The target is a carrier domain-containing protein: MTREQISELCVASLAKTLRLSPDRIDTTSKFSRLGLDSAMVVYVMMELEEKLGLEMSMDDLYDYPTIDELSQQLAGRCAARSAA

The starting design is a 76-residue minibinder: SREDERLLDSVIALLRSIVRNREGLKDEALIRGLARTAEEVRRRVGRDDERARYKLAHADYLLEAIERLKEEERAQ

Here is the predicted structure of the unmutated complex.
């Protein structure tokens, strides 16, 4: 999956979790500033793991705390998995 | 702390394995021990240790998932 596709998945998941329109999701804001509590963040991560078929850790969301940063990191992992 | 984070990573890895592989669903002593370890970390972790608190939320999620899987097996 491309970075853009992963970003769209993140936006959709956060919009659903926060009950907001996808247009209201700022991909440059940290997850903590978007109004997510820790349970919501875990839920989003678990949904991404399932859809991407990747193993993730809470460290990933802490180290890459915006949609833009996270989607770029995850796209790299998808590309590396396919190249293997 | 880093030691708390590593301990929680081990707890999460074991809980995740149980959920993913369904092995150990009936090992109540193992599951209770993992839950107790996570609770002990929760009691000593400060409110500002966000990494550890996120990992505690992850462990909670997995423990709840294990309970659902046990109920599904009993219903079948």
């Amino acid at each position: 999956m491309t970075r853009e596709q992963i970003s769209e998945l993140c936006v959709a998941s956060l919009a659903k979790t926060l009950r907001l329109s996808p247009d209201r999701i700022d991909t440059t804001s940290k997850f903590s500033r978007l109004g997510l509590d820790s349970a919501m963040v875990v839920y989003v991560m678990m949904e991404l793991e399932e859809k991407l078929g990747l193993e993730m850790s809470m460290d990933d969301l802490y180290d890459y705390p915006t949609i833009d940063e996270l989607s770029q990191q995850l796209a790299g992992r998808c590309a590396a998995r396919s190249a293997a | 702390s880093r030691e708390d984070e590593r301990l929680l990573d081990s707890v999460i890895a074991l809980l995740r394995s149980i959920v993913r592989n369904r092995e150990g669903l009936k090992d109540e002593a193992l599951i209770r021990g993992l839950a107790r370890t996570a609770e002990e970390v929760r009691r000593r972790v400060g409110r500002d240790d966000e990494r550890a608190r996120y990992k505690l939320a992850h462990a909670d999620y997995l423990l709840e998932a294990i309970e659902r899987l046990k109920e599904e097996e009993r219903a079948q």

The site is a largely helical surface where the target's Val42, Met45, Met46, Met58 and Tyr62 form a hydrophobic patch, bordered by acidic Glu49, Glu55, Asp59 and Asp63. The binder lays its third helix across the patch, while basic residues on its first and third helices meet the acids. All structures and outcomes here are computed predictions, and none has been measured. Each variant changes the binder that is the running best, initially the starting design.

## Variant 1: Lys55

Lysine 55, salt-bridged to target Asp59, changes to tyrosine. This is predicted to weaken binding. No reliable pose emerges, plausibly because a neutral ring cannot replace the charge pairing.

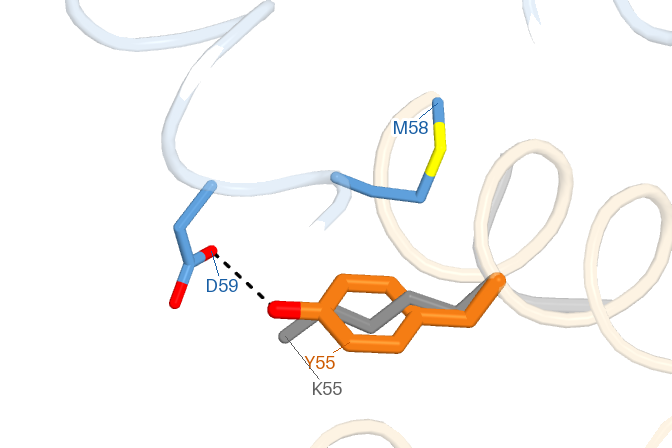
Lysine 55 (gray, old) to tyrosine (orange, new), beside Met58 and Asp59 (blue, target). Only one of the repeated predictions is pictured each time, with dashes for its possible hydrogen bonds; the text goes by what most predictions agree on, which may be fewer bonds.

## Variant 2: Leu7

Leucine 7, on the first helix without lasting target contact, changes to threonine. The modelled interface improves, and this becomes the running best. Thr7 makes no lasting contact either, so the contacts leave the gain unexplained.

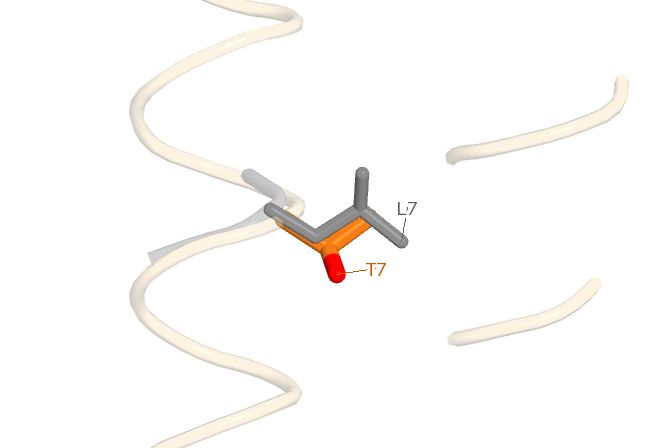
Leucine 7 to threonine, with no target residue near enough to draw.

## Variant 3: Tyr54

Tyrosine 54, resting against target Ser38, Met58 and Tyr62, changes to phenylalanine. Predicted binding weakens sharply, and the binder's placement becomes uncertain. Only the hydroxyl is removed, which suggests that it matters, although the contacts do not show why.

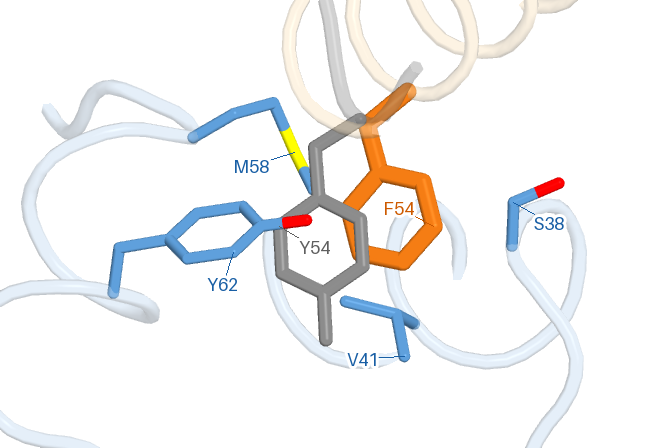
Tyrosine 54 to phenylalanine, beside target Ser38, Val41, Met58 and Tyr62.

## Variant 4: Arg16 and Tyr54

Arginine 16 changes to valine, and tyrosine 54, on the patch, to arginine. From the first helix, Arg16 forms salt bridges with target Glu49 and Glu55 and hydrogen-bonds to the backbone of target Met56. The modelled interface deteriorates greatly, leaving no dependable pose. Removing charge from the acidic border and adding it to the patch could both be costly.

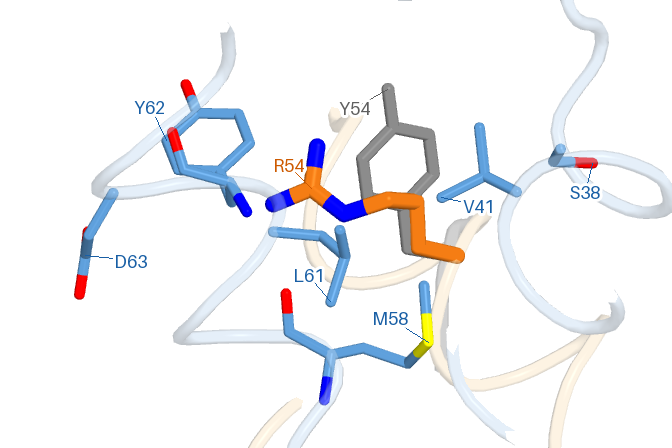
Tyrosine 54 to arginine, overlaid on the earlier pose near target Ser38, Met58 and Tyr62.

## Variant 5: Arg16 and Glu50

Arginine 16, partner of target Glu49 and Glu55, changes to tyrosine, as does glutamate 50, which touches target Tyr62. Binding is predicted to be much weaker. The binder cannot be placed reliably; lost salt bridges are a likely cause, though neither change is isolated.

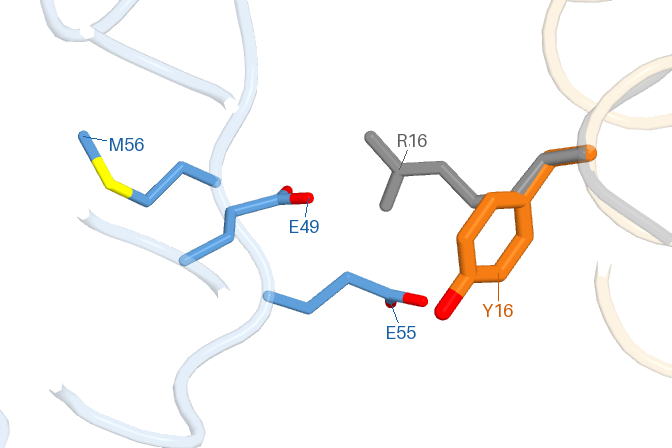
Arginine 16 to tyrosine, overlaid on the earlier pose near target Glu49, Glu55 and Met56.

## Variant 6: Arg20 and Ala57

Arginine 20, paired with target Glu55, changes to alanine, and alanine 57, against target Ser38, to methionine. The modelled interface deteriorates severely and its geometry becomes doubtful. A missing salt bridge, crowding by methionine, or both may be responsible.

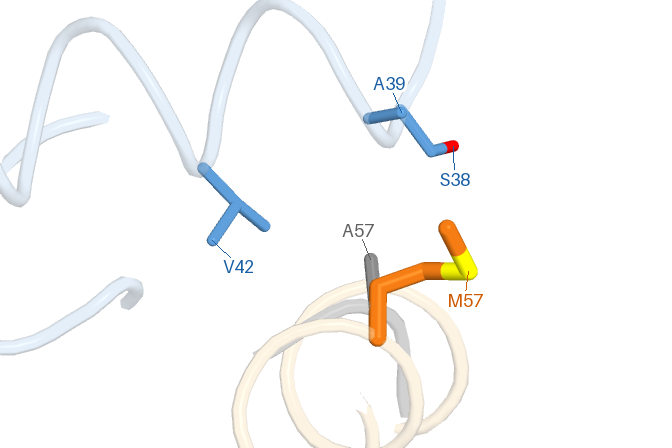
Alanine 57 to methionine, beside target Ser38, Ala39 and Val42.

## Variant 7: Leu14 and Arg53

Leucine 14, without persistent target contact, changes to threonine, and arginine 53, which grazes target Ser38, to glutamine. The pair is predicted to strengthen binding and is carried forward. Contacts at these positions stay the same, but binder Tyr54 now also meets target Val41 and Leu61, and binder Tyr61 reaches target Tyr43. The third helix may settle more snugly, through either change or both.

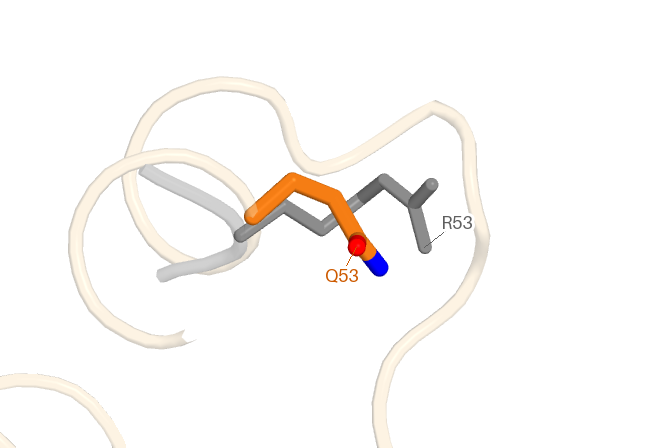
Arginine 53 to glutamine, with no target residue within drawing range.

## Variant 8: Tyr54 and Glu64

Tyrosine 54, now nestled among target Ser38, Val41, Met58, Leu61 and Tyr62, changes to leucine, and glutamate 64, which brushes target Tyr43, to alanine. The modelled interface deteriorates. Leu54 misses target Leu61 and Tyr62, and Ala64 holds no contact. Leucine probably lacks the reach to fill this space.

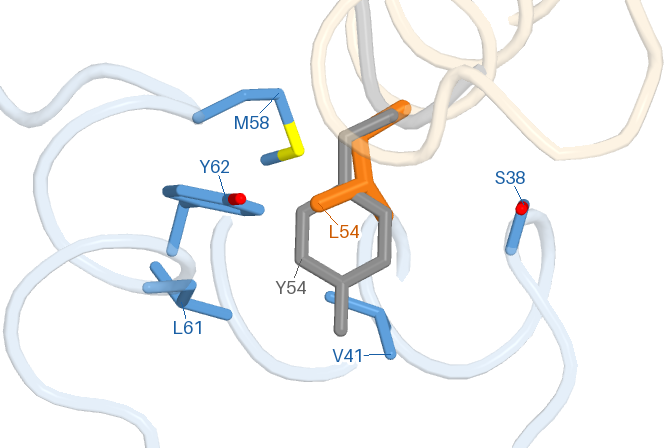
Tyrosine 54 to leucine, among target Ser38, Val41, Met58, Leu61 and Tyr62.

## Variant 9: Arg51 and Ala57

Arginine 51, which bridges target Asp59 and Asp63 and leans on target Tyr62, changes to lysine; alanine 57, beside target Ser38, changes to phenylalanine. A large loss of binding is predicted, with no trustworthy pose. Lysine keeps the charge but may not span the acids as arginine does, and phenylalanine may be too bulky.

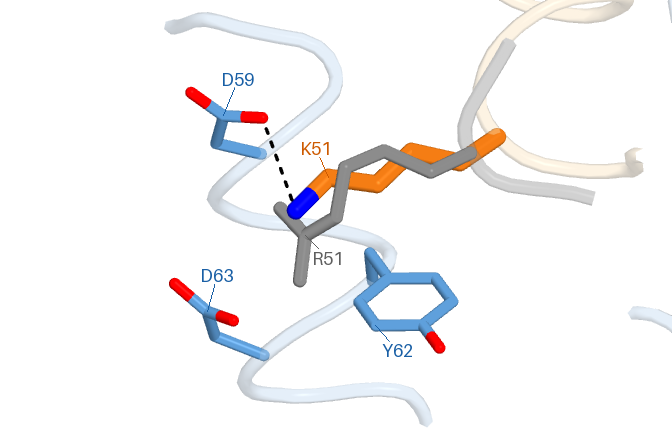
Arginine 51 to lysine, beside target Asp59, Tyr62 and Asp63.

## Variant 10: Arg16

Arginine 16, which engages target Glu49, Glu55 and Met56, changes to phenylalanine. This alone is predicted to weaken binding greatly. The pose is unresolved, presumably because the ring offers neither charge nor a hydrogen-bond donor.

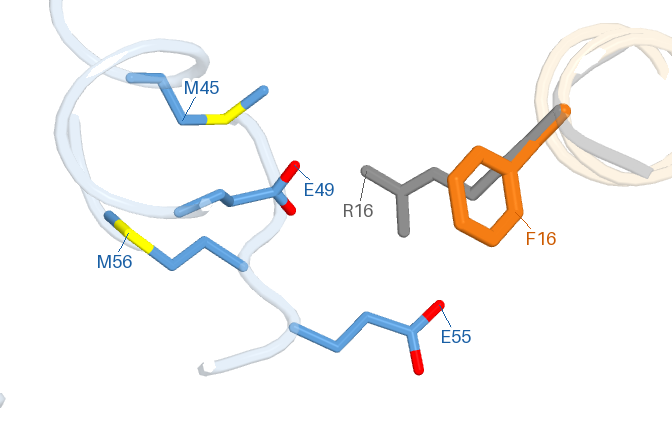
Arginine 16 to phenylalanine, overlaid on the earlier pose near target Glu49, Glu55 and Met56.

## Variant 11: Tyr54 and Glu64

Tyrosine 54, on the patch, changes to threonine, and glutamate 64, near target Tyr43, to asparagine. The modelled interface deteriorates markedly. Thr54 hydrogen-bonds to target Tyr62 but loses target Ser38 and Leu61, Asn64 has no stable partner, and binder Glu5 comes close to the like-charged target Asp59. The new bond apparently cannot offset poorer packing and possible repulsion.

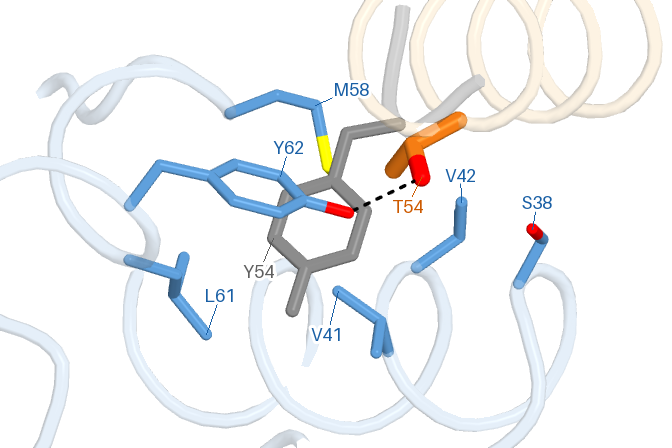
Tyrosine 54 to threonine, among target Ser38, Val41, Met58, Leu61 and Tyr62.

## Variant 12: Tyr61 and Glu64

Tyrosine 61, covering target Val42, Tyr43 and Met46, changes to threonine, and glutamate 64, at the fringe by target Tyr43, to lysine. Predicted binding falls steeply, and no convincing arrangement remains. Uncovering this end of the patch is a plausible cause, though lysine may contribute.

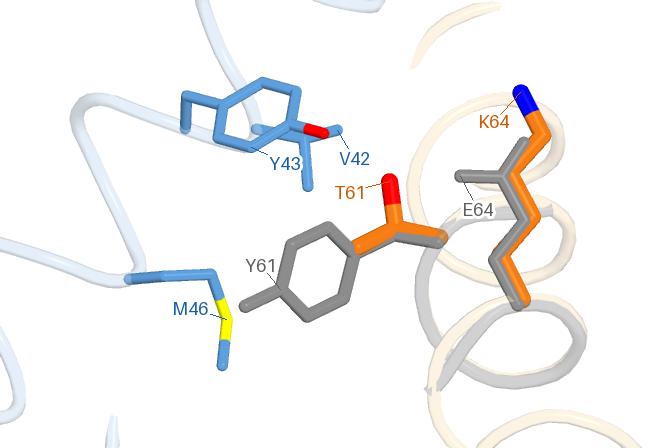
Tyrosine 61 to threonine and glutamate 64 to lysine, overlaid on the earlier pose near target Val42, Tyr43 and Met46.

## Variant 13: Arg51 and Lys55

Arginine 51 changes to tryptophan and lysine 55 to methionine. Both original residues pair with target Asp59, and Arg51 also with target Asp63. The modelled interface deteriorates badly and has no well-defined pose, probably because these acids lose their countercharges.

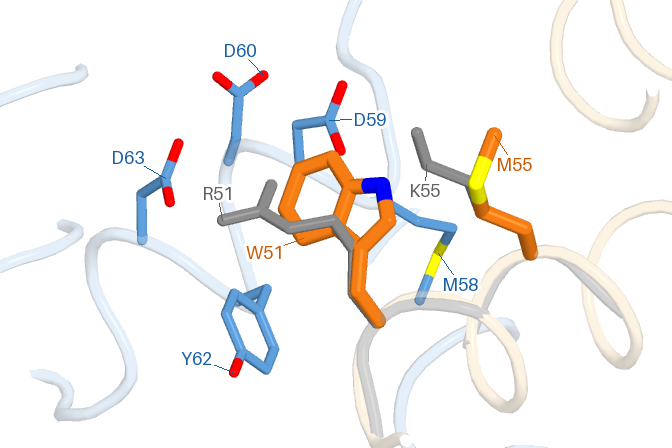
Arginine 51 to tryptophan and lysine 55 to methionine, overlaid on the earlier pose near target Asp59, Tyr62 and Asp63.

## Variant 14: Gln53 and Tyr54

Glutamine 53, skimming target Ser38, changes to histidine, and tyrosine 54, on the patch, to phenylalanine. Together they are predicted to weaken binding substantially, and placement is unreliable. Phenylalanine alone behaves similarly in variant 3, making it the likelier cause.

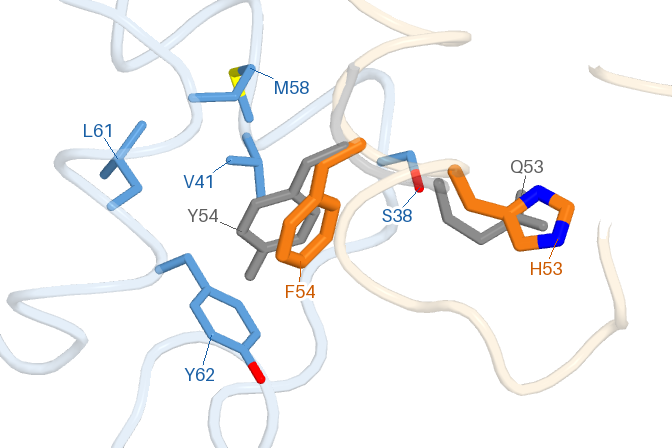
Tyrosine 54 to phenylalanine and glutamine 53 to histidine, near target Ser38, Met58 and Tyr62.

## Variant 15: Arg16

Arginine 16, bridging target Glu49 and Glu55, changes to histidine. The modelled interface deteriorates sharply, with the binder's position in doubt. Histidine is polar, but probably too short and too seldom charged to substitute.

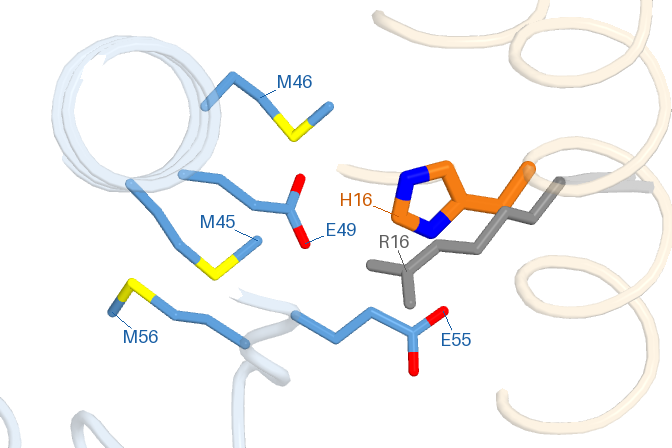
Arginine 16 to histidine, beside target Met45, Glu49, Glu55 and Met56.

## Variant 16: Arg16

Arginine 16, held by the same target acids, changes to valine, this time alone. Much weaker binding is predicted, without a credible pose. This half of variant 4 is thus damaging by itself, likely because valine cannot make the polar contacts.

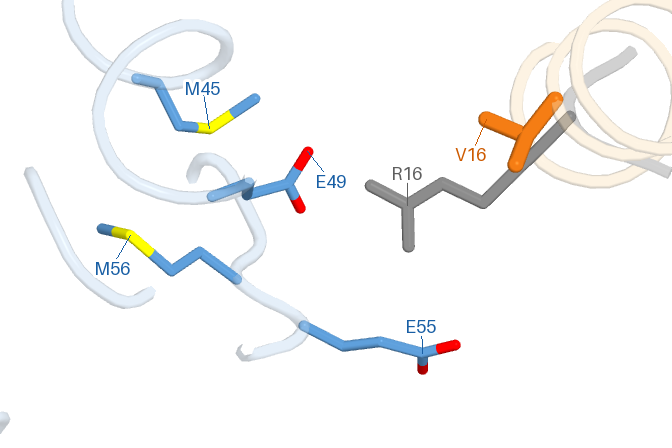
Arginine 16 to valine, beside target Met45, Glu49, Glu55 and Met56.

## Variant 17: Glu5 and Glu64

Glutamate 5, without consistent target contact in the running best, changes to leucine, and glutamate 64, lightly touching target Tyr43, to arginine. The modelled interface improves greatly, and both changes are kept. Neither new residue holds a target contact, so direct interactions do not explain the gain. A more positive binder may better suit this acidic site.

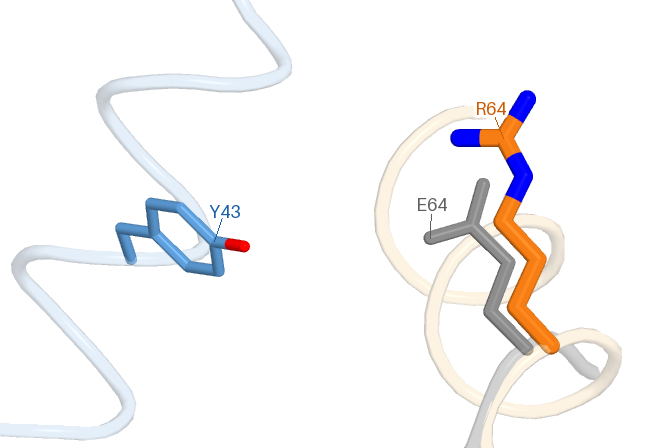
Glutamate 64 to arginine, near target Tyr43.

## Variant 18: Glu50 and Tyr54

Glutamate 50, against target Tyr62, changes to serine, and tyrosine 54, on the patch, to valine. Predicted binding weakens greatly. Ser50 makes a backbone hydrogen bond with target Tyr62, Val54 loses target Leu61 and Tyr62, and binder His58 shifts from target Met45 to Met46. A smaller residue at 54 again seems to underfill the site, though serine may share the cost.

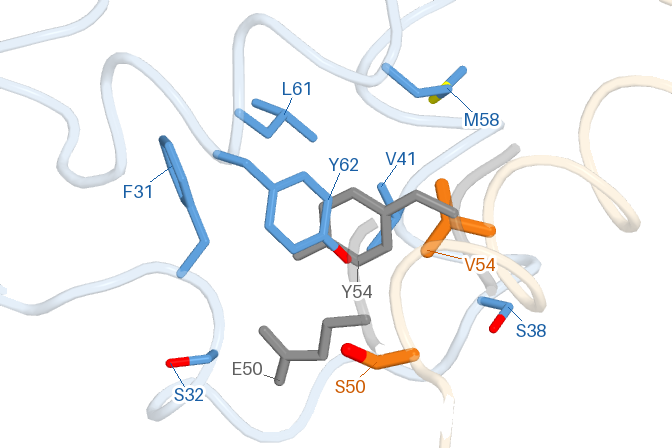
Tyrosine 54 to valine and glutamate 50 to serine, near target Ser38, Val41, Met58 and Tyr62.

## Variant 19: Arg16 and Lys55

Arginine 16, paired with target Glu49 and Glu55, changes to tryptophan, and lysine 55, paired with target Asp59, to asparagine. The modelled interface deteriorates severely. No clear pose survives, plausibly because both contacting helices lose salt bridges.

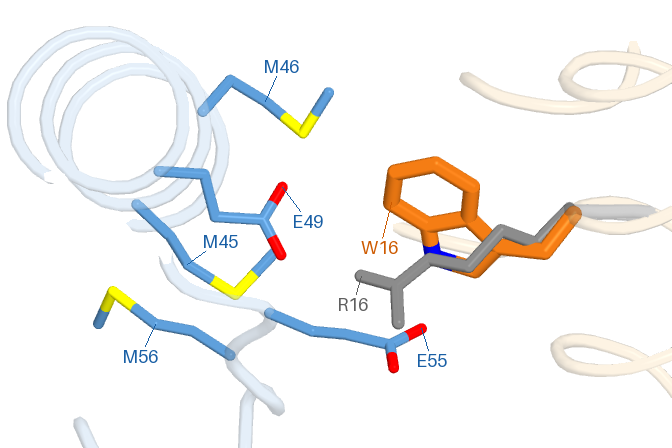
Arginine 16 to tryptophan, overlaid on the earlier pose near target Glu49, Glu55 and Met56.

## What the predictions favor

The best design overall is variant 17: SREDLRTLDSVIATLRSIVRNREGLKDEALIRGLARTAEEVRRRVGRDDERAQYKLAHADYLLRAIERLKEEERAQ

It carries Leu5, Thr7, Thr14, Gln53 and Arg64, has a confidently modelled interface, and is predicted to bind far better than the start.

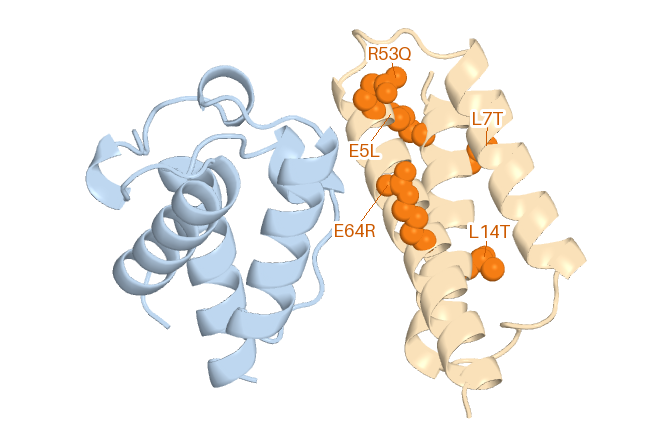
The whole final complex, with the target pale blue, the binder pale orange and side chains that differ from the start as orange spheres.

The predictions favor aromatic packing flanked by positive charge. Binder position 54 prefers tyrosine, spanning target Ser38, Val41, Met58, Leu61 and Tyr62; even phenylalanine falls far short. Binder His58, never varied, and Tyr61 extend the cover over target Val42, Met45 and Met46. At the border, binder position 16 calls for arginine, and position 55 prefers lysine to tyrosine. Binder Arg20, Arg51, Tyr61 and the small Ala57 also appear worth keeping, although each is changed only alongside another residue.

The predicted gains come from positions with little or no target contact, including a paired change that removes negative charge. The changes to avoid are those that strip the target's acids of their basic partners, shrink the interface tyrosines or, probably, crowd target Ser38 with a bulky side chain.